Fitting a minibinder to a helical surface of succinate dehydrogenase

A protein surface made largely of hydrocarbon offers few charges to pair with, so a binder must recognize it mainly by shape, covering nonpolar groups without stranding polar ones away from water. The site considered here, on succinate dehydrogenase from Rhodobacterales, poses this problem. Leucines and aromatic rings lie along its helices and a neighboring loop, interspersed with glutamines and exposed backbone.

The target sequence, which may be one domain of the protein, is: MKARALALMAALPLTACVGFQDVADQLARQQARTFVNAEVERRFPGLDATPITNCVIDNASAQEIVTIAGGIALGNSDTASTTVSDILQRPATLQCTAGNYLDGLFRGLG

The starting design is a minibinder of 71 residues: FSDKKISKSEAIKRGRAFLKSLNKFVEAANAAAASADGSSEEVREYYKSEHMERLKELVDFILYLKKNPPN

Predicted complex (target, then binder):
């Protein structure tokens, strides 16, 4: 038990740093999704936030996702909210959003 | 919001009409961005405001149908 613990301390720092960008990107996307869901529910009470949230995340740059995630991870909610608003004001986000909601509507009315 | 419940076929017709109108609007906005001077903040703010208005119209329609399920 004791001898094996010594070997583990020496090996971790360098390989972990290189491998963490993919995990950090996945965590940032999850945290950004959490913030966007809350922001949409606040703006549009009663709306299922999932279709808008998917479109915001899909149309966000990697840097914008990190900024939005800061609304959860760091409490930078004003900056995160501004970034979400910028993405919502994009033509691609609006087309994505309308498609997602109306496709669901058409299937539900079938 | 004095309208009564609408039929399923009318809800689909309104949804399709919204998509058609939205696609025309987005095409016009993209054409203006490509041909307009990029320094005109008034043009950029106009289209940003119009995109948010189209989103609000969509959301209002979806919420209306949730409260008033079609027949």
């Amino acid at each position: 038990m004791k001898a094996r613990a010594l070997a583990l301390m020496a090996a971790l720092p360098l390989t972990a740093c290189v491998g963490f960008q993919d995990v950090a990107d996945q965590l940032a996307r999850q945290q950004a999704r959490t913030f966007v869901n809350a922001e949409v529910e606040r703006r549009f009470p009663g709306l299922d936030a999932t279709p808008i949230t998917n479109c915001v995340i899909d149309n966000a740059s990697a840097q914008e996702i990190v900024t939005i995630a800061g609304g959860i991870a760091l409490g930078n909610s004003d900056t995160a909210s501004t970034t979400v608003s910028d993405i919502l004001q994009r033509p691609a986000t609006l087309q994505c959003t309308a498609g997602n909601y109306l496709d669901g509507l058409f299937r539900g009315l079938g | 919001f004095s309208d009564k419940k609408i039929s399923k076929s009318e809800a689909i017709k309104r949804g399709r009409a919204f998509l058609k109108s939205l696609n025309k609007f987005v095409e016009a906005a993209n054409a203006a961005a490509a041909s307009a001077d990029g320094s005109s903040e008034e043009v950029r703010e106009y289209y940003k405001s119009e995109h948010m208005e189209r989103l609000k119209e969509l959301v209002d329609f979806i919420l209306y149908l949730k409260k008033n399920p079609p027949n």

All structures and effects described here are computed from models of the interface, and none is measured.

Two binder helices meet the target. On the first, I12, R16, L19, L22 and V26 follow the target surface from L109 back to P91. The second begins its contacts near target Q89, runs along the same helical stretch, and reaches the target loop from F44 to L47. Each mutant is made from the best design so far and compared with it, and its edits are carried forward only if it ranks higher.

The first mutant combines V59R and L63S, and the result is a large predicted loss. In the starting design, both positions on the second helix cover the target loop, V59 against F44 and L47, and L63 against G46 and L47. The mutant cannot be placed reliably on the target, so its contacts are unknown. A charged arginine and a small polar serine plausibly make poor partners for this oily patch, though their effects cannot be separated.

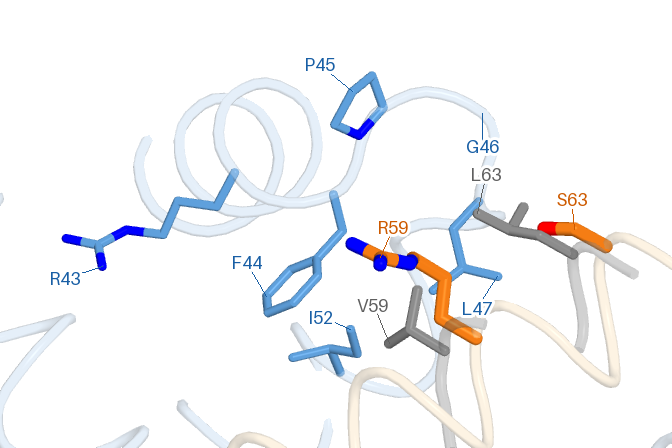
V59R and L63S beside target F44, G46 and L47, with old side chains in gray, new ones in orange and target residues in blue. The close-ups each come from a single predicted structure, whose polar contacts are dashed; the text goes by what most predictions agree on, which may be fewer bonds.

H51M with L55F is predicted to be neutral. Methionine keeps the histidine's contacts with target P91 and L94 but leaves Q89, while phenylalanine stays on target L94 and trades F44 for I52 and T97. Other contacts shift too, with binder L19 losing target A98 and F106. The packing appears to be redistributed without net benefit, and the starting design stays.

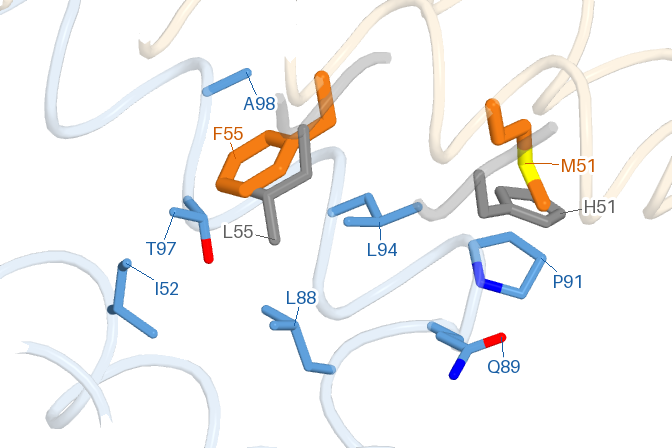
L55F and H51M among target I52, Q89, P91, L94 and T97.

L22V, K48R and R54Y together give a predicted gain. On the first helix, V22 touches target A98 as well as L94. On the second, R48 and Y54 keep their predecessors' partners, target Q89 and L94 respectively. Binder F25 now reaches target L94, binder A29 reaches P91, and binder H51 forms a hydrogen bond to the backbone of target L88, although some second-helix contacts lapse. A closer fit of the first helix may explain the gain. All three edits are carried forward.

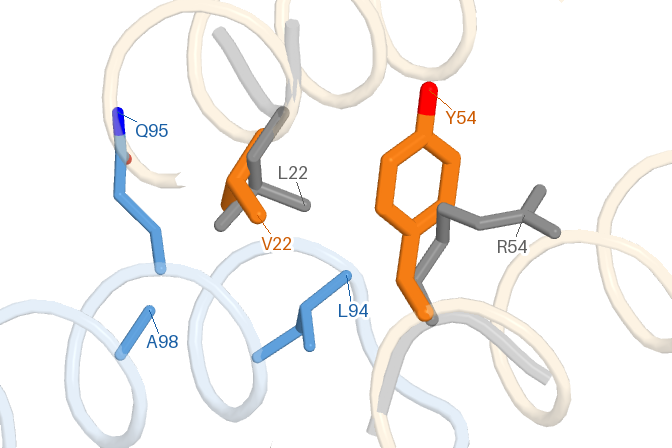
L22V and R54Y near target L94, Q95 and A98.

With I12Y and R48Y, computed binding goes down. Binder I12 lies against both F106 and L109 of the target, whereas tyrosine retains only F106. At the other end of the interface, Y48 still meets target Q89. The broad ring may fit position 12 poorly, or the loss of arginine's charge and flexibility may matter; the pair does not distinguish these explanations.

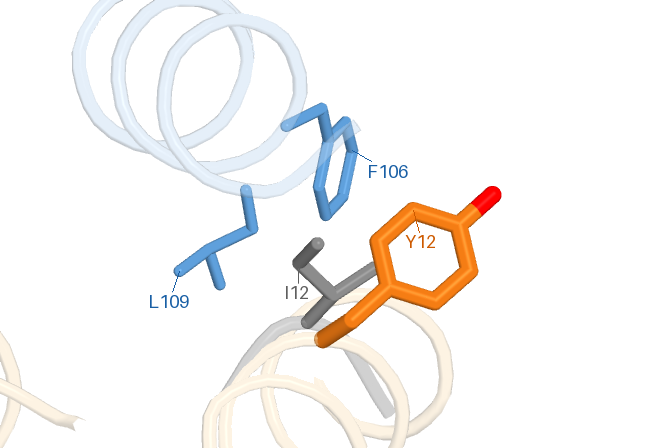
I12Y beside target F106 and L109.

The single edit I62L leaves computed binding about the same. Either isomer rests on target L47 and Y101, where the loop adjoins the helical surface. Binder L58 loses target Y101, while binder H51 and M52 pick up contacts in the target segment from Q89 to P91. These changes may offset each other, and isoleucine is retained.

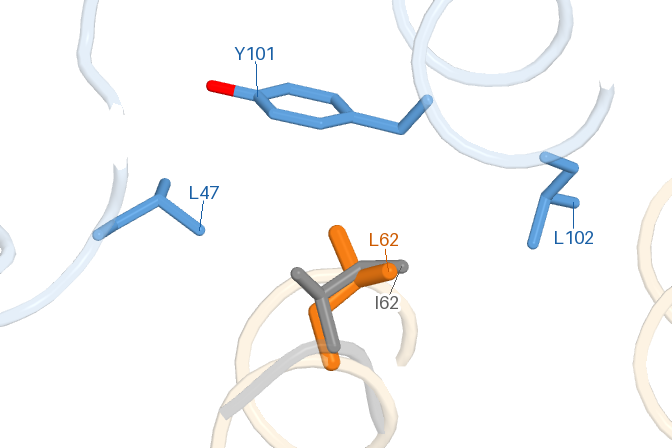
I62L with target L47, Y101 and L102.

For H51Y with F61A, the predicted effect is strongly negative. Tyrosine preserves the hydrogen bond to the backbone of target L88 and most of the histidine's packing, apart from target R90. Alanine, however, makes no lasting contact where binder F61 covered target L102 and L105. Removing a large ring from those leucines is the likelier cause, although neither edit is tested alone.

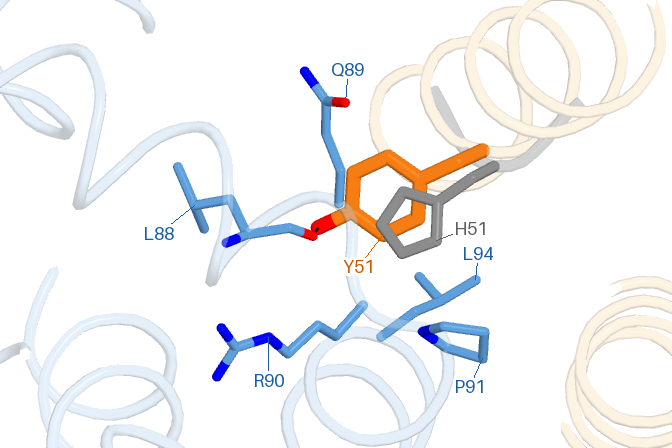
H51Y beside target L88, Q89, R90 and L94.

The mutant carrying L19V, N23Q and I62V ranks lower. Binder N23 forms a hydrogen bond to target Q95, which the longer glutamine only grazes. Position 19 shifts from target A98 to L102 and F106, while V62 keeps target L47 and Y101 with a smaller side chain. Both the missing hydrogen bond and the reduced nonpolar bulk could contribute.

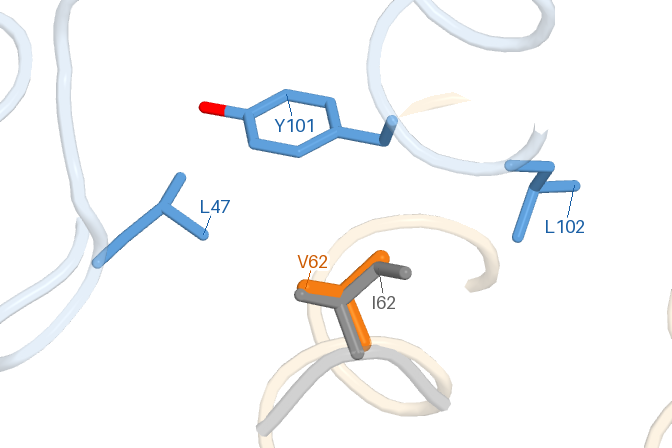
I62V facing target L47, Y101 and L102.

I12L produces no clear predicted change. Leucine contacts target F106 and L109 just as isoleucine does. This position near the start of the first helix seems to accept either branching pattern in an aliphatic side chain of this size, and I12 remains.

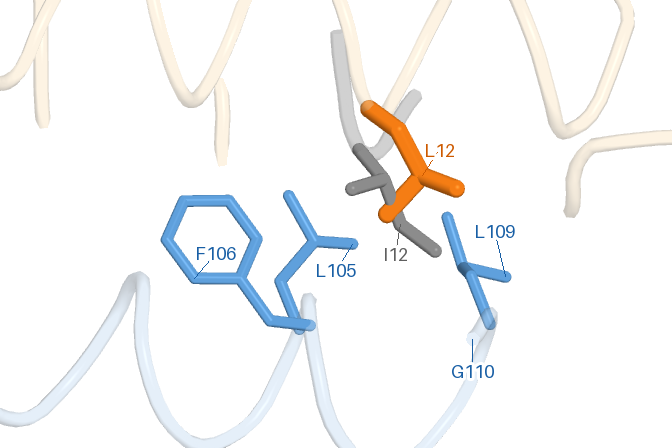
I12L near target L105, F106 and L109.

V22L, which restores the starting residue, is predicted to be neutral. Leucine holds target L94 but gives up A98, and binder A29 parts from target P91. Valine stays, but the reversion is informative: the earlier gain from three edits probably does not rest on L22V alone, which points toward R48, Y54 or their combination.

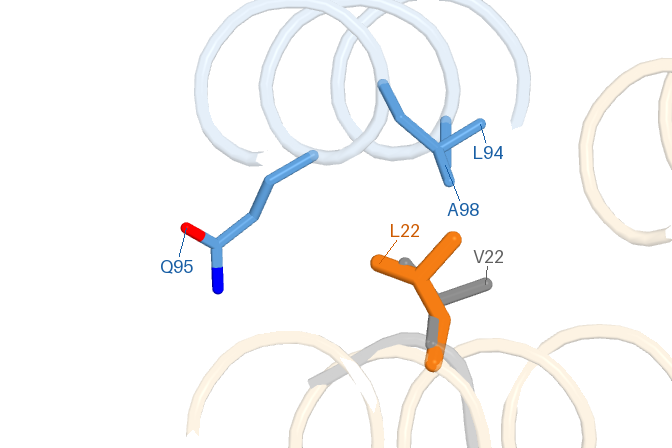
V22L alongside target L94, Q95 and A98.

A11V with G38A is predicted to be beneficial. On the first helix, A11 only brushes target L105 and L109, and valine's extra methyl groups reach both, although binder F61 loses L105. Position 38 lies in a binder loop and has no persistent target contact before or after. Better coverage of the leucines is the simplest explanation, but an indirect effect of stiffening the loop cannot be excluded. Both edits enter the best design so far.

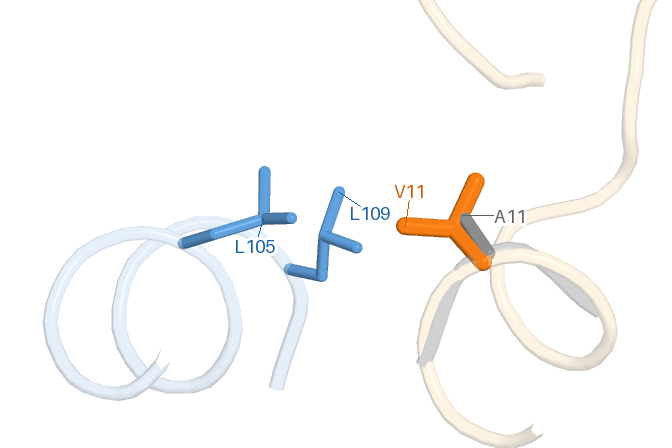
A11V next to target L105 and L109.

In this new background, I62L gives a predicted loss. As before, leucine keeps target L47 and Y101 while binder L58 loses Y101. This time no new contacts appear around binder H51 and M52, which may leave the loss uncompensated. The same edit can thus fare differently in closely related designs.

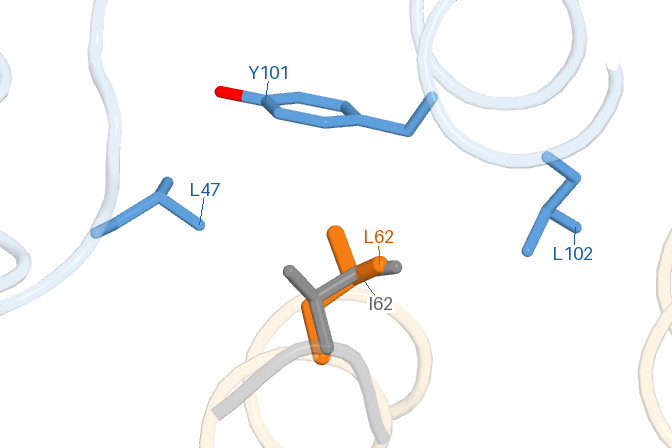
I62L against target L47, Y101 and L102.

V22S is predicted to be deleterious. Valine covers target L94 and A98, whereas serine scarcely reaches L94. Binder F18 gains target A98 and L102, and binder H51 gains P91, but binder L58 loses Y101. Since valine and leucine perform similarly here, the position appears to need nonpolar bulk that a small hydroxyl-bearing side chain cannot supply.

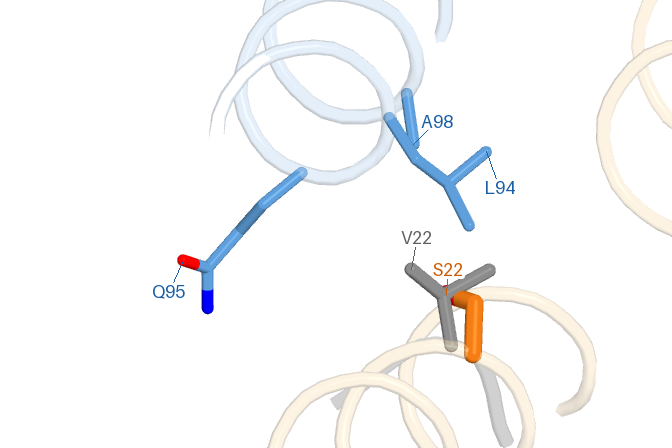
V22S near target L94, Q95 and A98.

The L19I mutant ranks about level with the best design so far. Isoleucine keeps target L102 and F106 but releases A98, which binder F18 now contacts, and binder V22 adds target Q95. Neighbors on the first helix seem able to make up for the altered shape. Leucine is kept.

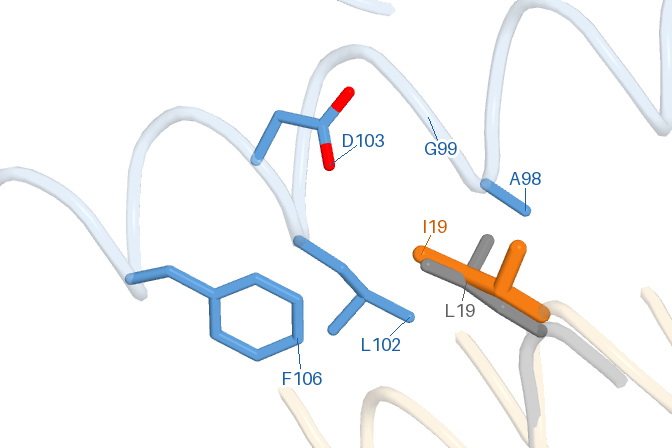
L19I among target A98, L102 and F106.

Combining K8L and R48A sends computed binding sharply down. Binder K8 lies against target L109 and binder R48 against target Q89, at opposite ends of the interface, and neither replacement maintains a contact. Binder V11 also loses L109. Lysine and arginine have long hydrocarbon stems that can pack against a surface, so lost reach may matter alongside lost charge. The share due to each edit is unknown.

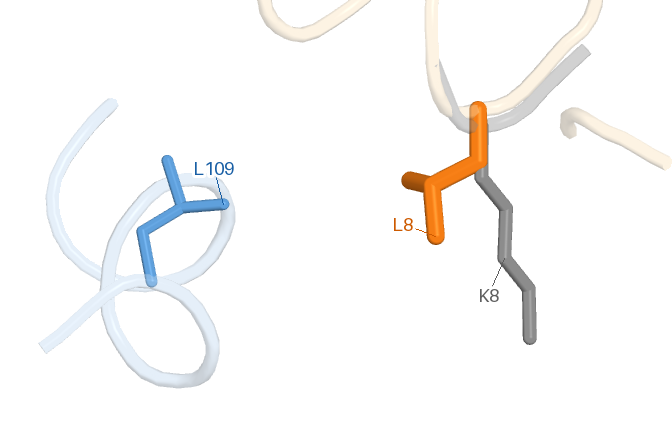
K8L beside target L109.

K8T, H51Q and L65V together have no appreciable predicted effect. T8 still touches target L109, and V65 still touches target L105. Glutamine forms hydrogen bonds to the target backbone at L88 and R90, where histidine used L88 and Q89. Elsewhere, second-helix contacts are gained and first-helix contacts lost. The edits are not kept, but they suggest that position 8 can do without a positive charge or a long side chain, at least in this combination.

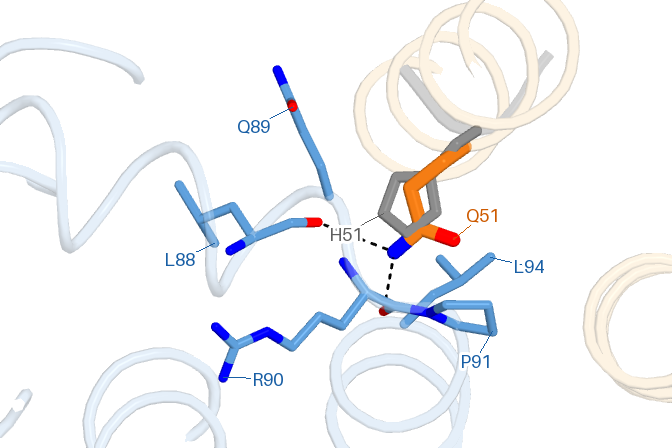
H51Q with target L88, Q89, R90 and L94.

The predicted effect of L63Y is negative. Leucine sits against target G46 and L47; tyrosine keeps L47 and makes hydrogen bonds to the backbone of target F44 and P45. Meanwhile, binder V59 loses target L47. A hydrogen bond to exposed backbone largely replaces one with water, so the new bonds may bring too little to pay for the disturbed nonpolar packing.

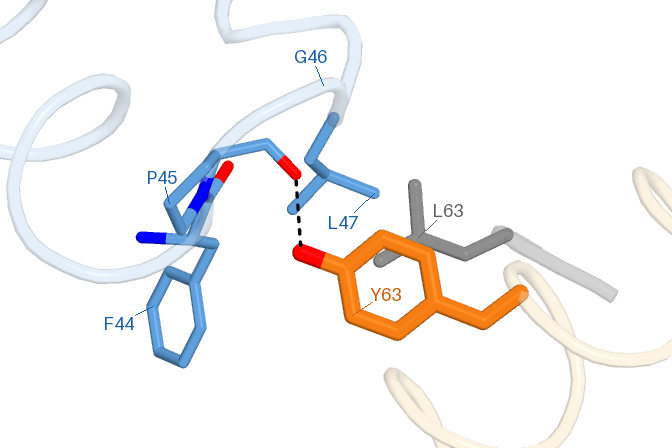
L63Y at target F44, P45, G46 and L47.

With H51T alone, computed binding goes up. Threonine retains contact with target Q89 and L94 but gives up target L88 and R90, along with the histidine's backbone hydrogen bonds. In exchange, binder V22 reaches target Q95, binder F25 reaches P91, and binder M52 reaches L88. The smaller residue may let both helices settle more closely on the target. The edit is kept.

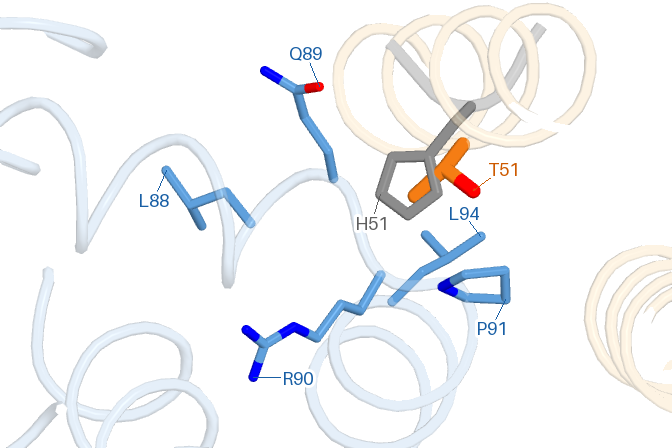
H51T among target L88, Q89, P91 and L94.

This last mutant is the best design overall. It carries A11V, L22V, G38A, K48R, H51T and R54Y, ranks far higher than the start in predicted binding, and has a confidently modelled interface. Its sequence is: FSDKKISKSEVIKRGRAFLKSVNKFVEAANAAAASADASSEEVREYYRSETMEYLKELVDFILYLKKNPPN

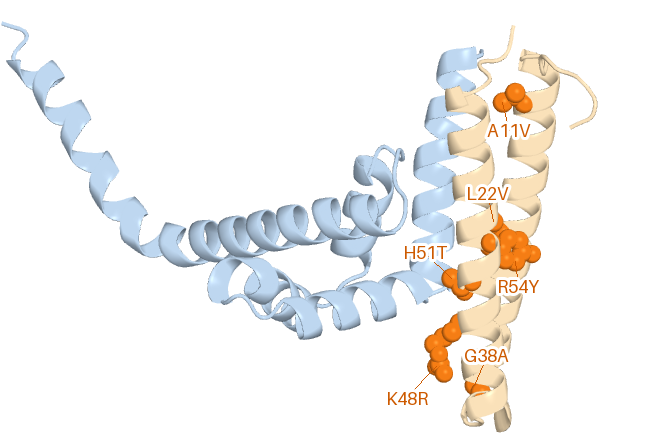
The final complex, with the target in pale blue, the binder in pale orange and side chains that differ from the start as orange spheres.

For this target, the predictions favor a continuous, mostly nonpolar face spread over two binder helices. On the first, that means valine at 11 and isoleucine or leucine at 12 for target L105, F106 and L109, leucine or isoleucine at 19, and valine or leucine at 22 for target L94. Binder N23 supplies a polar partner for target Q95. On the second, the favored design places R48 at target Q89, a compact threonine at 51 and tyrosine at 54 beside target L94, and L58 and F61 over target L102. Aliphatic V59, I62 and L63 cover the target loop around L47.

The predictions disfavor serine at 22, tyrosine at 63 and, depending on background, leucine at 62. Combined edits also warn, less specifically, against polar residues at 59 and 63, alanine at 48 or 61, leucine at 8, tyrosine at 12 or 48, and lengthening N23. Across the site, the models tend to reward side chains that let their neighbors pack well, and extra hydrogen bonds to the target backbone are no dependable substitute for that fit.